Shaping an antibody interface on an allene oxide cyclase barrel-like protein

The surface covered by this antibody is made mostly of beta strands and the loops beside them. It mixes exposed aliphatic and aromatic side chains with several acidic residues and a few basic ones. It belongs to an allene oxide cyclase barrel-like domain-containing protein from Actinomycetes, and the sequence used may represent just one domain. All structures and effects described here are computed predictions, judged at the interface, and none is measured.

The target sequence is: MYDNLHEILTSFGADIDFENPKLGQSGWYKADLVVPDEGRVGTVDGGYRLVLHRESDGMPMVHLSETLSFPQGDVHVQAWAEFPNLSNGDWLYCPAVGISGELTGRQGFRQWRPVELGKLAEAKVILFTSPTS

The starting antibody Fv is: VH: DVQLQESGPSLVKPSQTLSLTCSVTGDSSQSLGISWIRKFPGNRLEYMGYVLFGIYRYYNPSLKSRISITRDTSKNQYYLDLNSVTTEDTATYYCANQGGDYWGQGTLVTVSA VL: DIVLTQSPATLSVTPGNSVSLSCRASQSKTPLRHWYQQKSHESPRLLIKYSKDLESGIPSRFRGRGRGTRFRLSINSVETEDFGMYFCQQDGFGSYTFGGGTKLEIK

The predicted pose of the binder on its target:
């Protein structure tokens, strides 16, 4: 579908203490998905919650949930992530599934990485037509 | 909808600190992030900087260490401090949200002896 | 830093005629181009974001387009409320700049 998106944060809120994050704290966000020179092709509506500390190393772990909306249909994304990885500039790889329209039942992935924290990310959204090809 | 309003002095003397407040009201989707922009005589705009989430900051390199942008979450207010002003800092100052679709009315600040 | 050069600096037009305003970037690397209108004694108003996406409430006589380093704002059949200043803006990737502006005035 799209391998060259810019993801631009349009609104957000959080009750998370970014300097001292605590279990149960969360955030939400909305973004535009933009293909350079082509304009907006979709939107993101998502959130995350700090759910647990991983037993092996104490790593604060968040659960992400997103709905991506395109003219072709909606895409659902869920993933676990290490809280620092939301902000360290590395690609976050998330399983994705189409949930409406032409995309219904297709599986694939959503990748994104922040370029300017809280403002701009690079992104990809790829859904396959045949899981066994 | 969000509304933004700048406030502060209209006259500042050279070498002093220019201090402005952006008050945000309306829909609590909030908060977010505020940019400061100024318009010089002659209709030239300059992007000064932003603060997001109260912790991520960007400052225009031309303003270097003279600028500070901060937030008071208890009052939903954002502050611009510009140190060591000269007559070159005379401008109309605006605050705007991150998306650029809401702007304050602007406040003219004159730097004069 | 990226420099945005707008032309012409002033454009005189009779209402009902169409105009095109140009904005050129010094580099092609910045993806986010926006257009603002500012009338006398008013704050800037966002017209177009992402080069071509019309903001809610903006009349369809405004149209943005561009590719690479060259961007254009067109106004089809200029109306009297359209007179004022127009600025292009680039933001993102550590570069936040405005063009010098184009004044649209009545002929």
């Amino acid at each position: 579908m799209y391998d060259n998106l810019h993801e631009i944060l349009t609104s957000f809120g959080a009750d998370i203490d970014f300097e001292n994050p605590k279990l149960g704290q969360s955030g939400w966000y909305k973004a535009d998905l933009v293909v350079p020179d082509e304009g907006r092709v979709g939107t993101v509506d998502g959130g995350y919650r700090l759910v647990l500390h991983r037993e092996s190393d104490g790593m604060p772990m968040v659960h992400l949930s997103e709905t991506l909306s395109f003219p072709q249909g909606d895409v659902h994304v869920q993933a676990w992530a290490e809280f620092p990885n939301l902000s360290n500039g590395d690609w976050l790889y998330c399983p994705a599934v189409g949930i409406s329209g032409e995309l219904t039942g297709r599986q694939g992935f959503r990748q994104w990485r922040p370029v300017e924290l809280g403002k701009l990310a690079e992104a990809k959204v790829i859904l396959f037509t045949s899981p066994t090809s | 909808d969000v509304q933004l309003q700048e406030s502060g002095p209209s006259l500042v003397k050279p070498s002093q600190t220019l201090s402005l407040t952006c008050s945000v009201t309306g829909d609590s989707s909030q908060s977010l992030g505020i940019s400061w922009i100024r318009k010089f005589p002659g209709n030239r705009l300059e992007y000064m900087g932003y603060v997001l989430f109260g912790i991520y900051r960007y400052y225009n390199p031309s303003l270097k260490s003279r600028i500070s942008i901060t937030r008071d979450t208890s009052k939903n207010q954002y502050y611009l401090d510009l140190n060591s002003v000269t007559t070159e800092d005379t401008a109309t100052y605006y605050c705007a949200n991150q998306g650029g679709d809401y702007w304050g009315q602007g406040t003219l600040v004159t730097v004069s002896a | 830093d990226i420099v945005l050069t707008q032309s012409p600096a002033t454009l005189s037009v009779t209402p009902g005629n169409s105009v095109s305003l140009s904005c050129r970037a010094s580099q092609s690397k910045t993806p986010l181009r926006h257009w603002y209108q500012q009338k006398s004694h008013e704050s800037p108003r966002l017209l177009i974001k992402y080069s071509k996406d019309l903001e809610s409430g903006i009349p369809s006589r405004f149209r943005g387009r561009g590719r690479g380093t060259r961007f254009r704002l067109s106004i089809n059949s200029v109306e009297t409320e359209d007179f004022g200043m127009y600025f292009c803006q680039q933001d993102g990737f550590g570069s936040y700049t405005f063009g010098g502006g184009t004044k649209l005035e009545i002929k």

Antibody residues carry the prefix H: for the heavy chain or L: for the light chain, and target residues carry none. Numbering is sequential along each chain. At the outset, the heavy chain lies against Phe12, Phe18 and the stretch from Leu117 to Lys119. The light chain's CDR-L2 meets Ile8, Asp32, Val34, Glu38 and Arg40, while CDR-L3 reaches His6 and the region around Glu116. Each step makes one or two substitutions in the current lead, initially this Fv, and is compared with it.

The first step is H:Q98F in CDR-H3, where the glutamine hydrogen bonds to the backbone of Leu9 and Gly118. Predicted binding is essentially unchanged, and the lead stays. The phenylalanine cannot make those bonds and rests against Lys119 instead, while the light chain loses some packing on Ile8 and Asp37. New nonpolar contact may roughly offset what is given up.

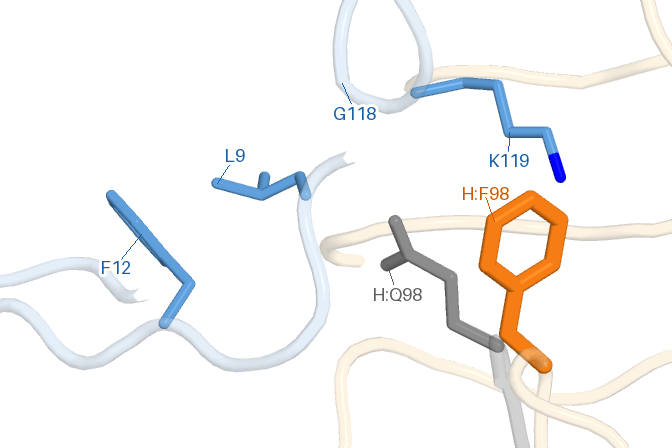
H:Q98F is shown with Leu9, Phe12, Gly118 and Lys119, the old side chain in gray, the new one in orange and target residues in blue. The close-ups each come from a single predicted structure, whose polar contacts are dashed; the text follows the consensus of the predictions, so the two can differ.

The next step combines H:G33K + L:P31L, in CDR-H1 and CDR-L1. Neither original residue has a steady contact with the target. The pair is predicted to diminish binding and is dropped. H:Lys33 forms a salt bridge with Glu116, but L:Leu31 finds no partner. CDR-H2 gains some packing, whereas L:Phe93 loses both its contact with His6 and its backbone hydrogen bond to Glu116, and H:Gln98 loses its bond to Leu9. A new ion pair evidently need not improve the interface as a whole.

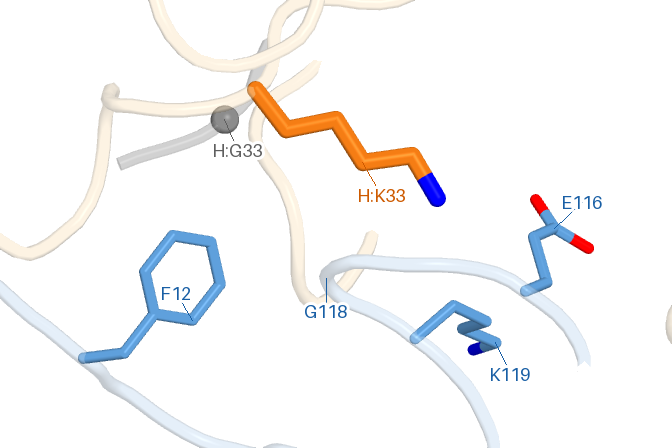
H:G33K is shown with Phe12, Glu116, Gly118 and Lys119.

H:F53I + L:Y50D alters two aromatic residues. H:Phe53 in CDR-H2 packs against Phe12, while L:Tyr50 in CDR-L2 lies across Ile8, Asp32 and Val34 and hydrogen bonds to Asp32. The result is a large predicted loss, and the lead is retained. The complex cannot be modelled reliably, so there are no new contacts to read. Putting a carboxylate near Asp32 in place of a broad ring is a plausible cause, although this step does not separate the two changes.

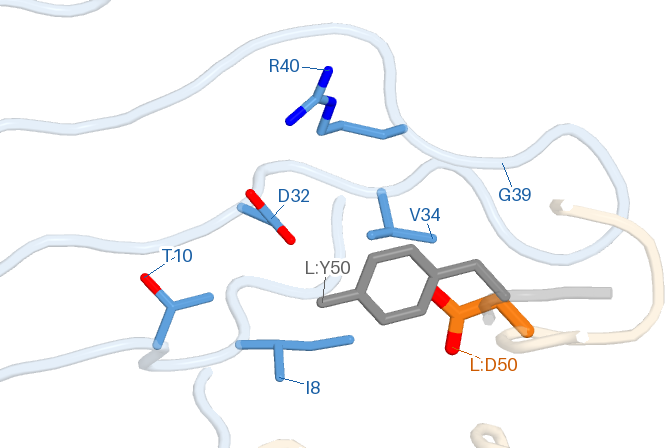
L:Y50D is shown with Ile8, Thr10, Asp32, Val34, Gly39 and Arg40.

L:P31L is then made alone, replacing the CDR-L1 proline that has no consistent target contact. It is expected to hurt binding and is not kept. The leucine also stays clear of the target. L:Thr30 now touches His6, but the framework residues L:Arg67 and L:Gly68 let go of Asp37, and L:Phe93 again loses its bond to Glu116. Proline restricts the backbone, so it may help position the surrounding loops. This substitution could also account for the loss seen when it accompanied H:G33K.

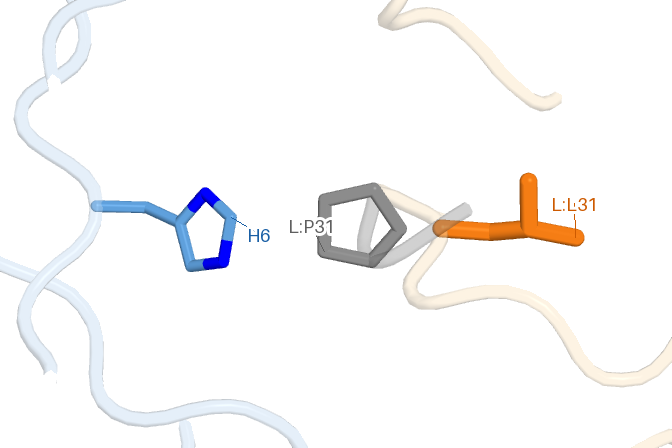
L:P31L is shown with His6.

In CDR-H2, H:L52F replaces a leucine that packs against Gly118. The substitution is predicted to boost binding, and this design becomes the current lead. The phenylalanine keeps the Gly118 contact and extends to Leu9 and Phe12. Its neighbor H:Phe53 picks up Ala14, though L:Tyr96 slips off Lys119. Glycine leaves the backbone open to close approach, and the larger, flat ring probably succeeds by joining that surface to the hydrophobic side chains nearby.

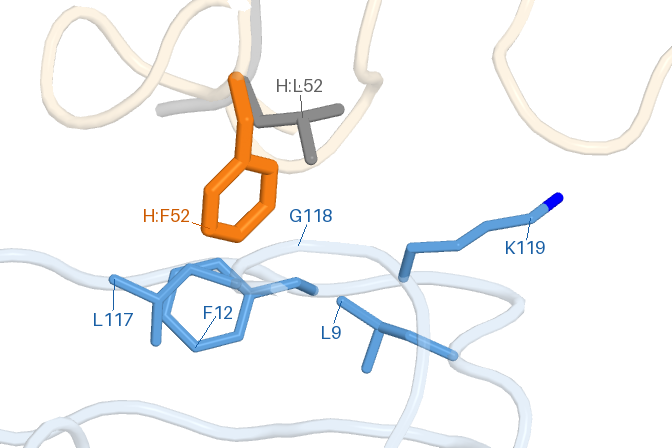
H:L52F is shown with Leu9, Phe12, Leu117, Gly118 and Lys119.

H:Q98H + L:Y96I changes both third CDRs. In the current lead, H:Gln98 bonds to the Gly118 backbone and touches Lys119, and L:Tyr96 both packs against Glu116 and hydrogen bonds to it. The pair is computed to be strongly unfavorable and is discarded. The histidine retains only the Lys119 contact, and the isoleucine merely grazes that lysine. L:Asp91 ends up near the like-charged Glu116, and L:Phe93 leaves His6. Since phenylalanine is tolerated at H:98, suspicion falls more on removing the tyrosine, but histidine may carry its own cost.

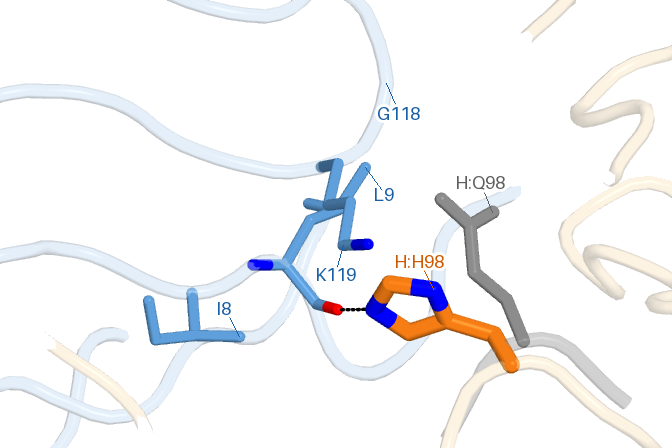
H:Q98H is shown with Ile8, Leu9, Gly118 and Lys119.

The following step, L:Y50A, shortens a side chain that now spans Ile8, Asp32, Val34, Gly39 and Arg40, with its hydrogen bond to Asp32 in place. This is predicted to weaken binding greatly, so the tyrosine stays. Alanine reaches only Ile8. L:Asp53 loses its bond to the Arg40 backbone and sits near Asp32, where the charges repel, and H:Gln98 loses its bond to Gly118. With no second substitution involved, the loss traces to this position. The tyrosine appears to anchor CDR-L2 by covering nonpolar surface and satisfying a carboxylate at once.

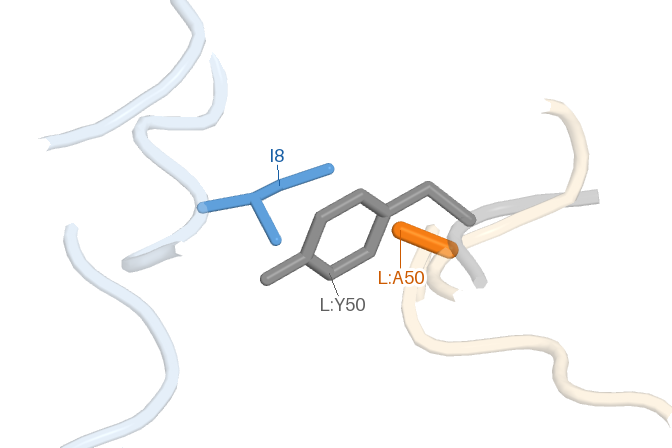
L:Y50A is shown with Ile8, with the previous binder superimposed on the new pose.

L:Y50E + L:G94A replaces the same tyrosine together with a CDR-L3 glycine whose backbone hydrogen bonds to Glu116. The combination is expected to hurt binding severely and is set aside. No dependable bound structure emerges. Glutamate would remove the ring and bring negative charge toward Asp32, as aspartate would. The alanine might also strain its loop, but its share cannot be determined.

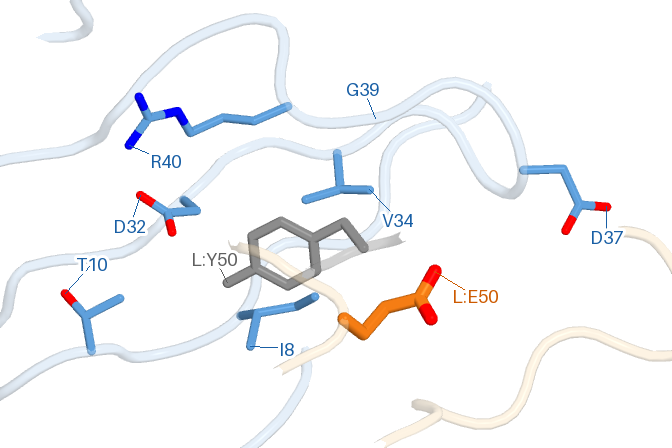
L:Y50E is shown with Ile8, Thr10, Asp32, Val34, Asp37, Gly39 and Arg40.

H:S31A + L:Y96L pairs a CDR-H1 serine that has no stable target contact with the tyrosine that engages Glu116. A predicted loss follows, and the lead is unchanged. The alanine remains out of contact, and the leucine only brushes Lys119. Like isoleucine, leucine has no hydroxyl to offer Glu116, which is the likelier explanation, although an indirect effect of H:S31A is not excluded.

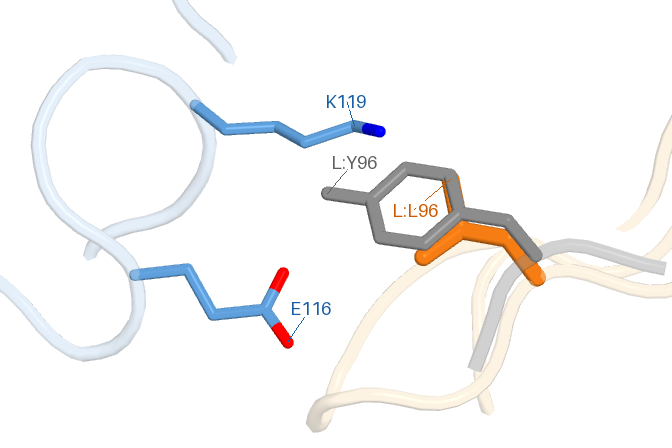
L:Y96L is shown with Glu116 and Lys119.

In L:K52P + L:Y96E, that tyrosine is replaced along with a CDR-L2 lysine that packs against Glu38 and Gly39 and bonds to the Glu38 backbone. The pair is predicted to diminish binding sharply and is not carried forward. Proline keeps only the packing on Glu38. L:Glu96 makes a salt bridge with Lys119 but also lies close to Glu116. With opposite charges so near each other on the target, attraction to one can bring repulsion from the other. That conflict and the lost hydrogen bonds may all contribute.

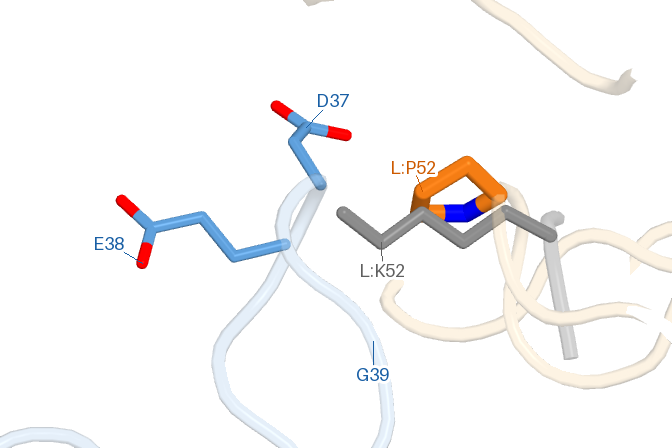
L:K52P is shown with Asp37, Glu38 and Gly39.

H:G33S + H:Y58Q changes one residue in CDR-H1 and one in CDR-H2, neither in steady contact with the target. Together they are predicted to strengthen binding, and both enter the current lead. The serine lightly touches Phe12 and Gly118, and the glutamine hydrogen bonds to Glu116. H:Tyr50 and L:Leu32 gain packing on Lys119, while H:Phe52 loses Leu9 and L:Tyr96 stops packing on Glu116. Neutral polar groups may suit this region of mixed charge, but neither substitution can be credited alone.

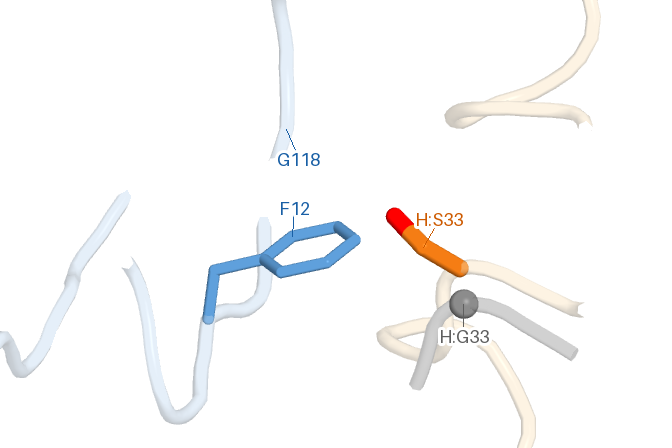
H:G33S is shown with Phe12 and Gly118.

H:L32P + L:T30G alters the first CDR of each chain. The leucine makes only glancing contact with Phe12, and the threonine has no regular partner. The pair is computed to be favorable and becomes the current lead. H:Pro32 packs against Leu9 and Phe12, H:Ser29 forms a backbone-to-backbone hydrogen bond with Phe12, and H:Phe52 regains Leu9. L:Gly30 just skims His6. The compact proline may hold CDR-H1 in a shape that fits the hydrophobic patch, though the glycine could contribute too.

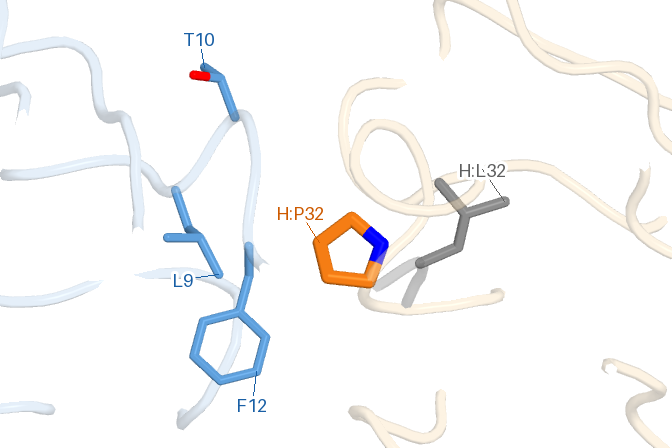
H:L32P is shown with Leu9, Thr10 and Phe12.

H:Q58R revisits the CDR-H2 glutamine, which by now has only a marginal contact with Glu116. The predicted effect is neutral, and the glutamine is retained. Arginine packs against Glu116 without forming a salt bridge, and H:Tyr47 gains a hydrogen bond to Lys119. The added contacts do not explain why there is no gain, but a positive charge near an acid is clearly no guarantee of one.

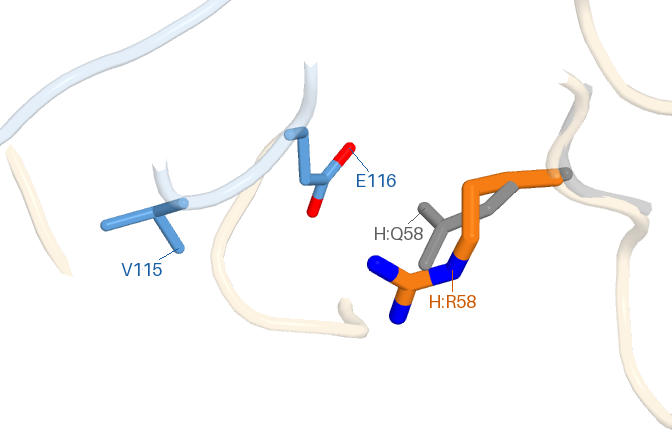
H:Q58R is shown with Val115 and Glu116.

H:P32M + L:Y50R replaces the proline on Leu9 and Phe12 and the tyrosine on Ile8, Asp32, Val34 and Arg40. The step is predicted to weaken binding substantially and is rejected. Methionine touches only Phe12, the hydrogen bonds from H:Ser29 to Phe12 and from H:Ser33 to Gly118 disappear, and H:Phe52 loses Leu9. Arginine keeps Ile8 and forms a salt bridge with Asp32, but gives up Val34 and Arg40. Both sites lose packing, and complementary charge apparently cannot make up for the combined damage.

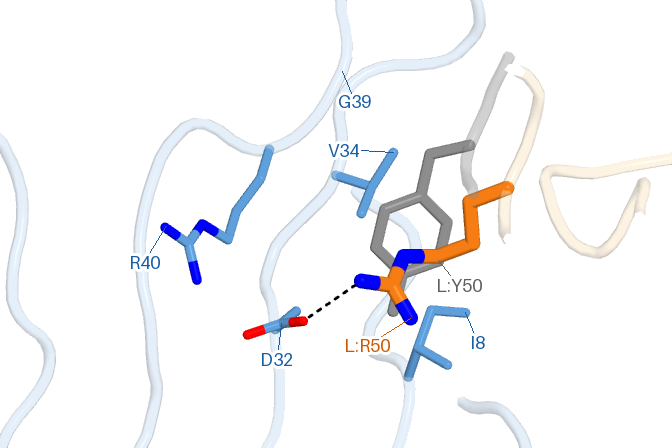
L:Y50R is shown with Ile8, Asp32, Val34, Gly39 and Arg40.

H:F53L substitutes the CDR-H2 ring that now contacts Phe12, Ala14 and Phe18. Binding is predicted to stay about the same, so the lead is kept. Leucine holds both phenylalanines but misses Ala14, and L:Gly94 loses its backbone bond to Glu116. Hydrophobic bulk seems to matter here more than aromaticity. This tolerance also points toward L:Y50D as the main problem in the earlier pair, although isoleucine is not tested alone.

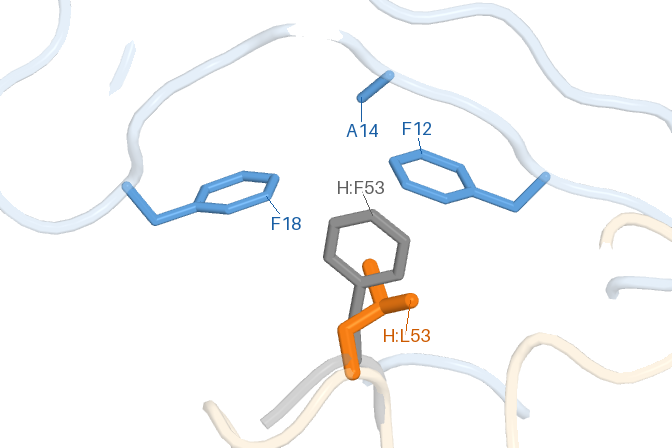
H:F53L is shown with Phe12, Ala14 and Phe18.

The best design overall carries H:L32P + H:G33S + H:L52F + H:Y58Q + L:T30G. It is predicted to bind far better than the starting Fv, and its interface is modelled with confidence.

Its sequence is: VH: DVQLQESGPSLVKPSQTLSLTCSVTGDSSQSPSISWIRKFPGNRLEYMGYVFFGIYRQYNPSLKSRISITRDTSKNQYYLDLNSVTTEDTATYYCANQGGDYWGQGTLVTVSA VL: DIVLTQSPATLSVTPGNSVSLSCRASQSKGPLRHWYQQKSHESPRLLIKYSKDLESGIPSRFRGRGRGTRFRLSINSVETEDFGMYFCQQDGFGSYTFGGGTKLEIK

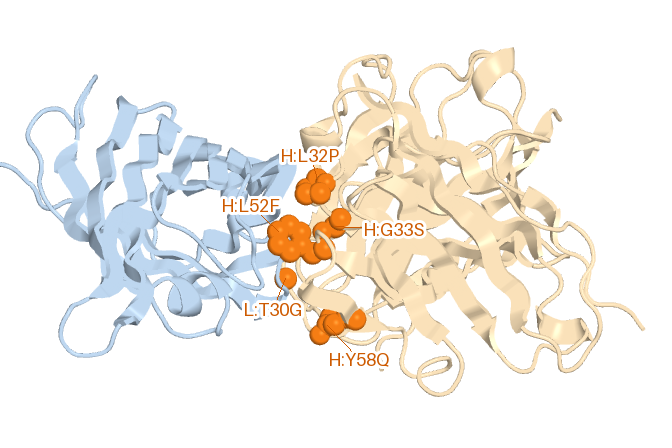
The whole final complex is shown with the target in pale blue, the binder in pale orange and the side chains that differ from the start as orange spheres.

On this target, the predictions favor close nonpolar coverage of Leu9, Phe12, Phe18 and Gly118. Phenylalanine at H:52 gives the one predicted gain traceable to a single substitution. It is accompanied by a compact proline at H:32 and a bulky hydrophobic residue at H:53, where phenylalanine and leucine both serve. A small serine at H:33 bonds to the Gly118 backbone in the final model, and H:58 and H:98 each allow some choice.

On the light chain, they favor tyrosine at L:50, with its ring over Ile8 and Val34 and its hydroxyl available to Asp32. CDR-L3 should keep L:Phe93 on His6, Val115 and Leu120, its backbone bonds to Glu116, and the L:Asp91 salt bridge with Lys119. Proline at L:31 is worth preserving. So, more tentatively, is tyrosine at L:96: every design replacing it fares worse, but each carries a second substitution, and the tyrosine has no steady contact in the final model. The changes to avoid are shrinking L:50, placing acids beside Asp32 or Glu116, and trading broad packing or existing hydrogen bonds for a lone salt bridge.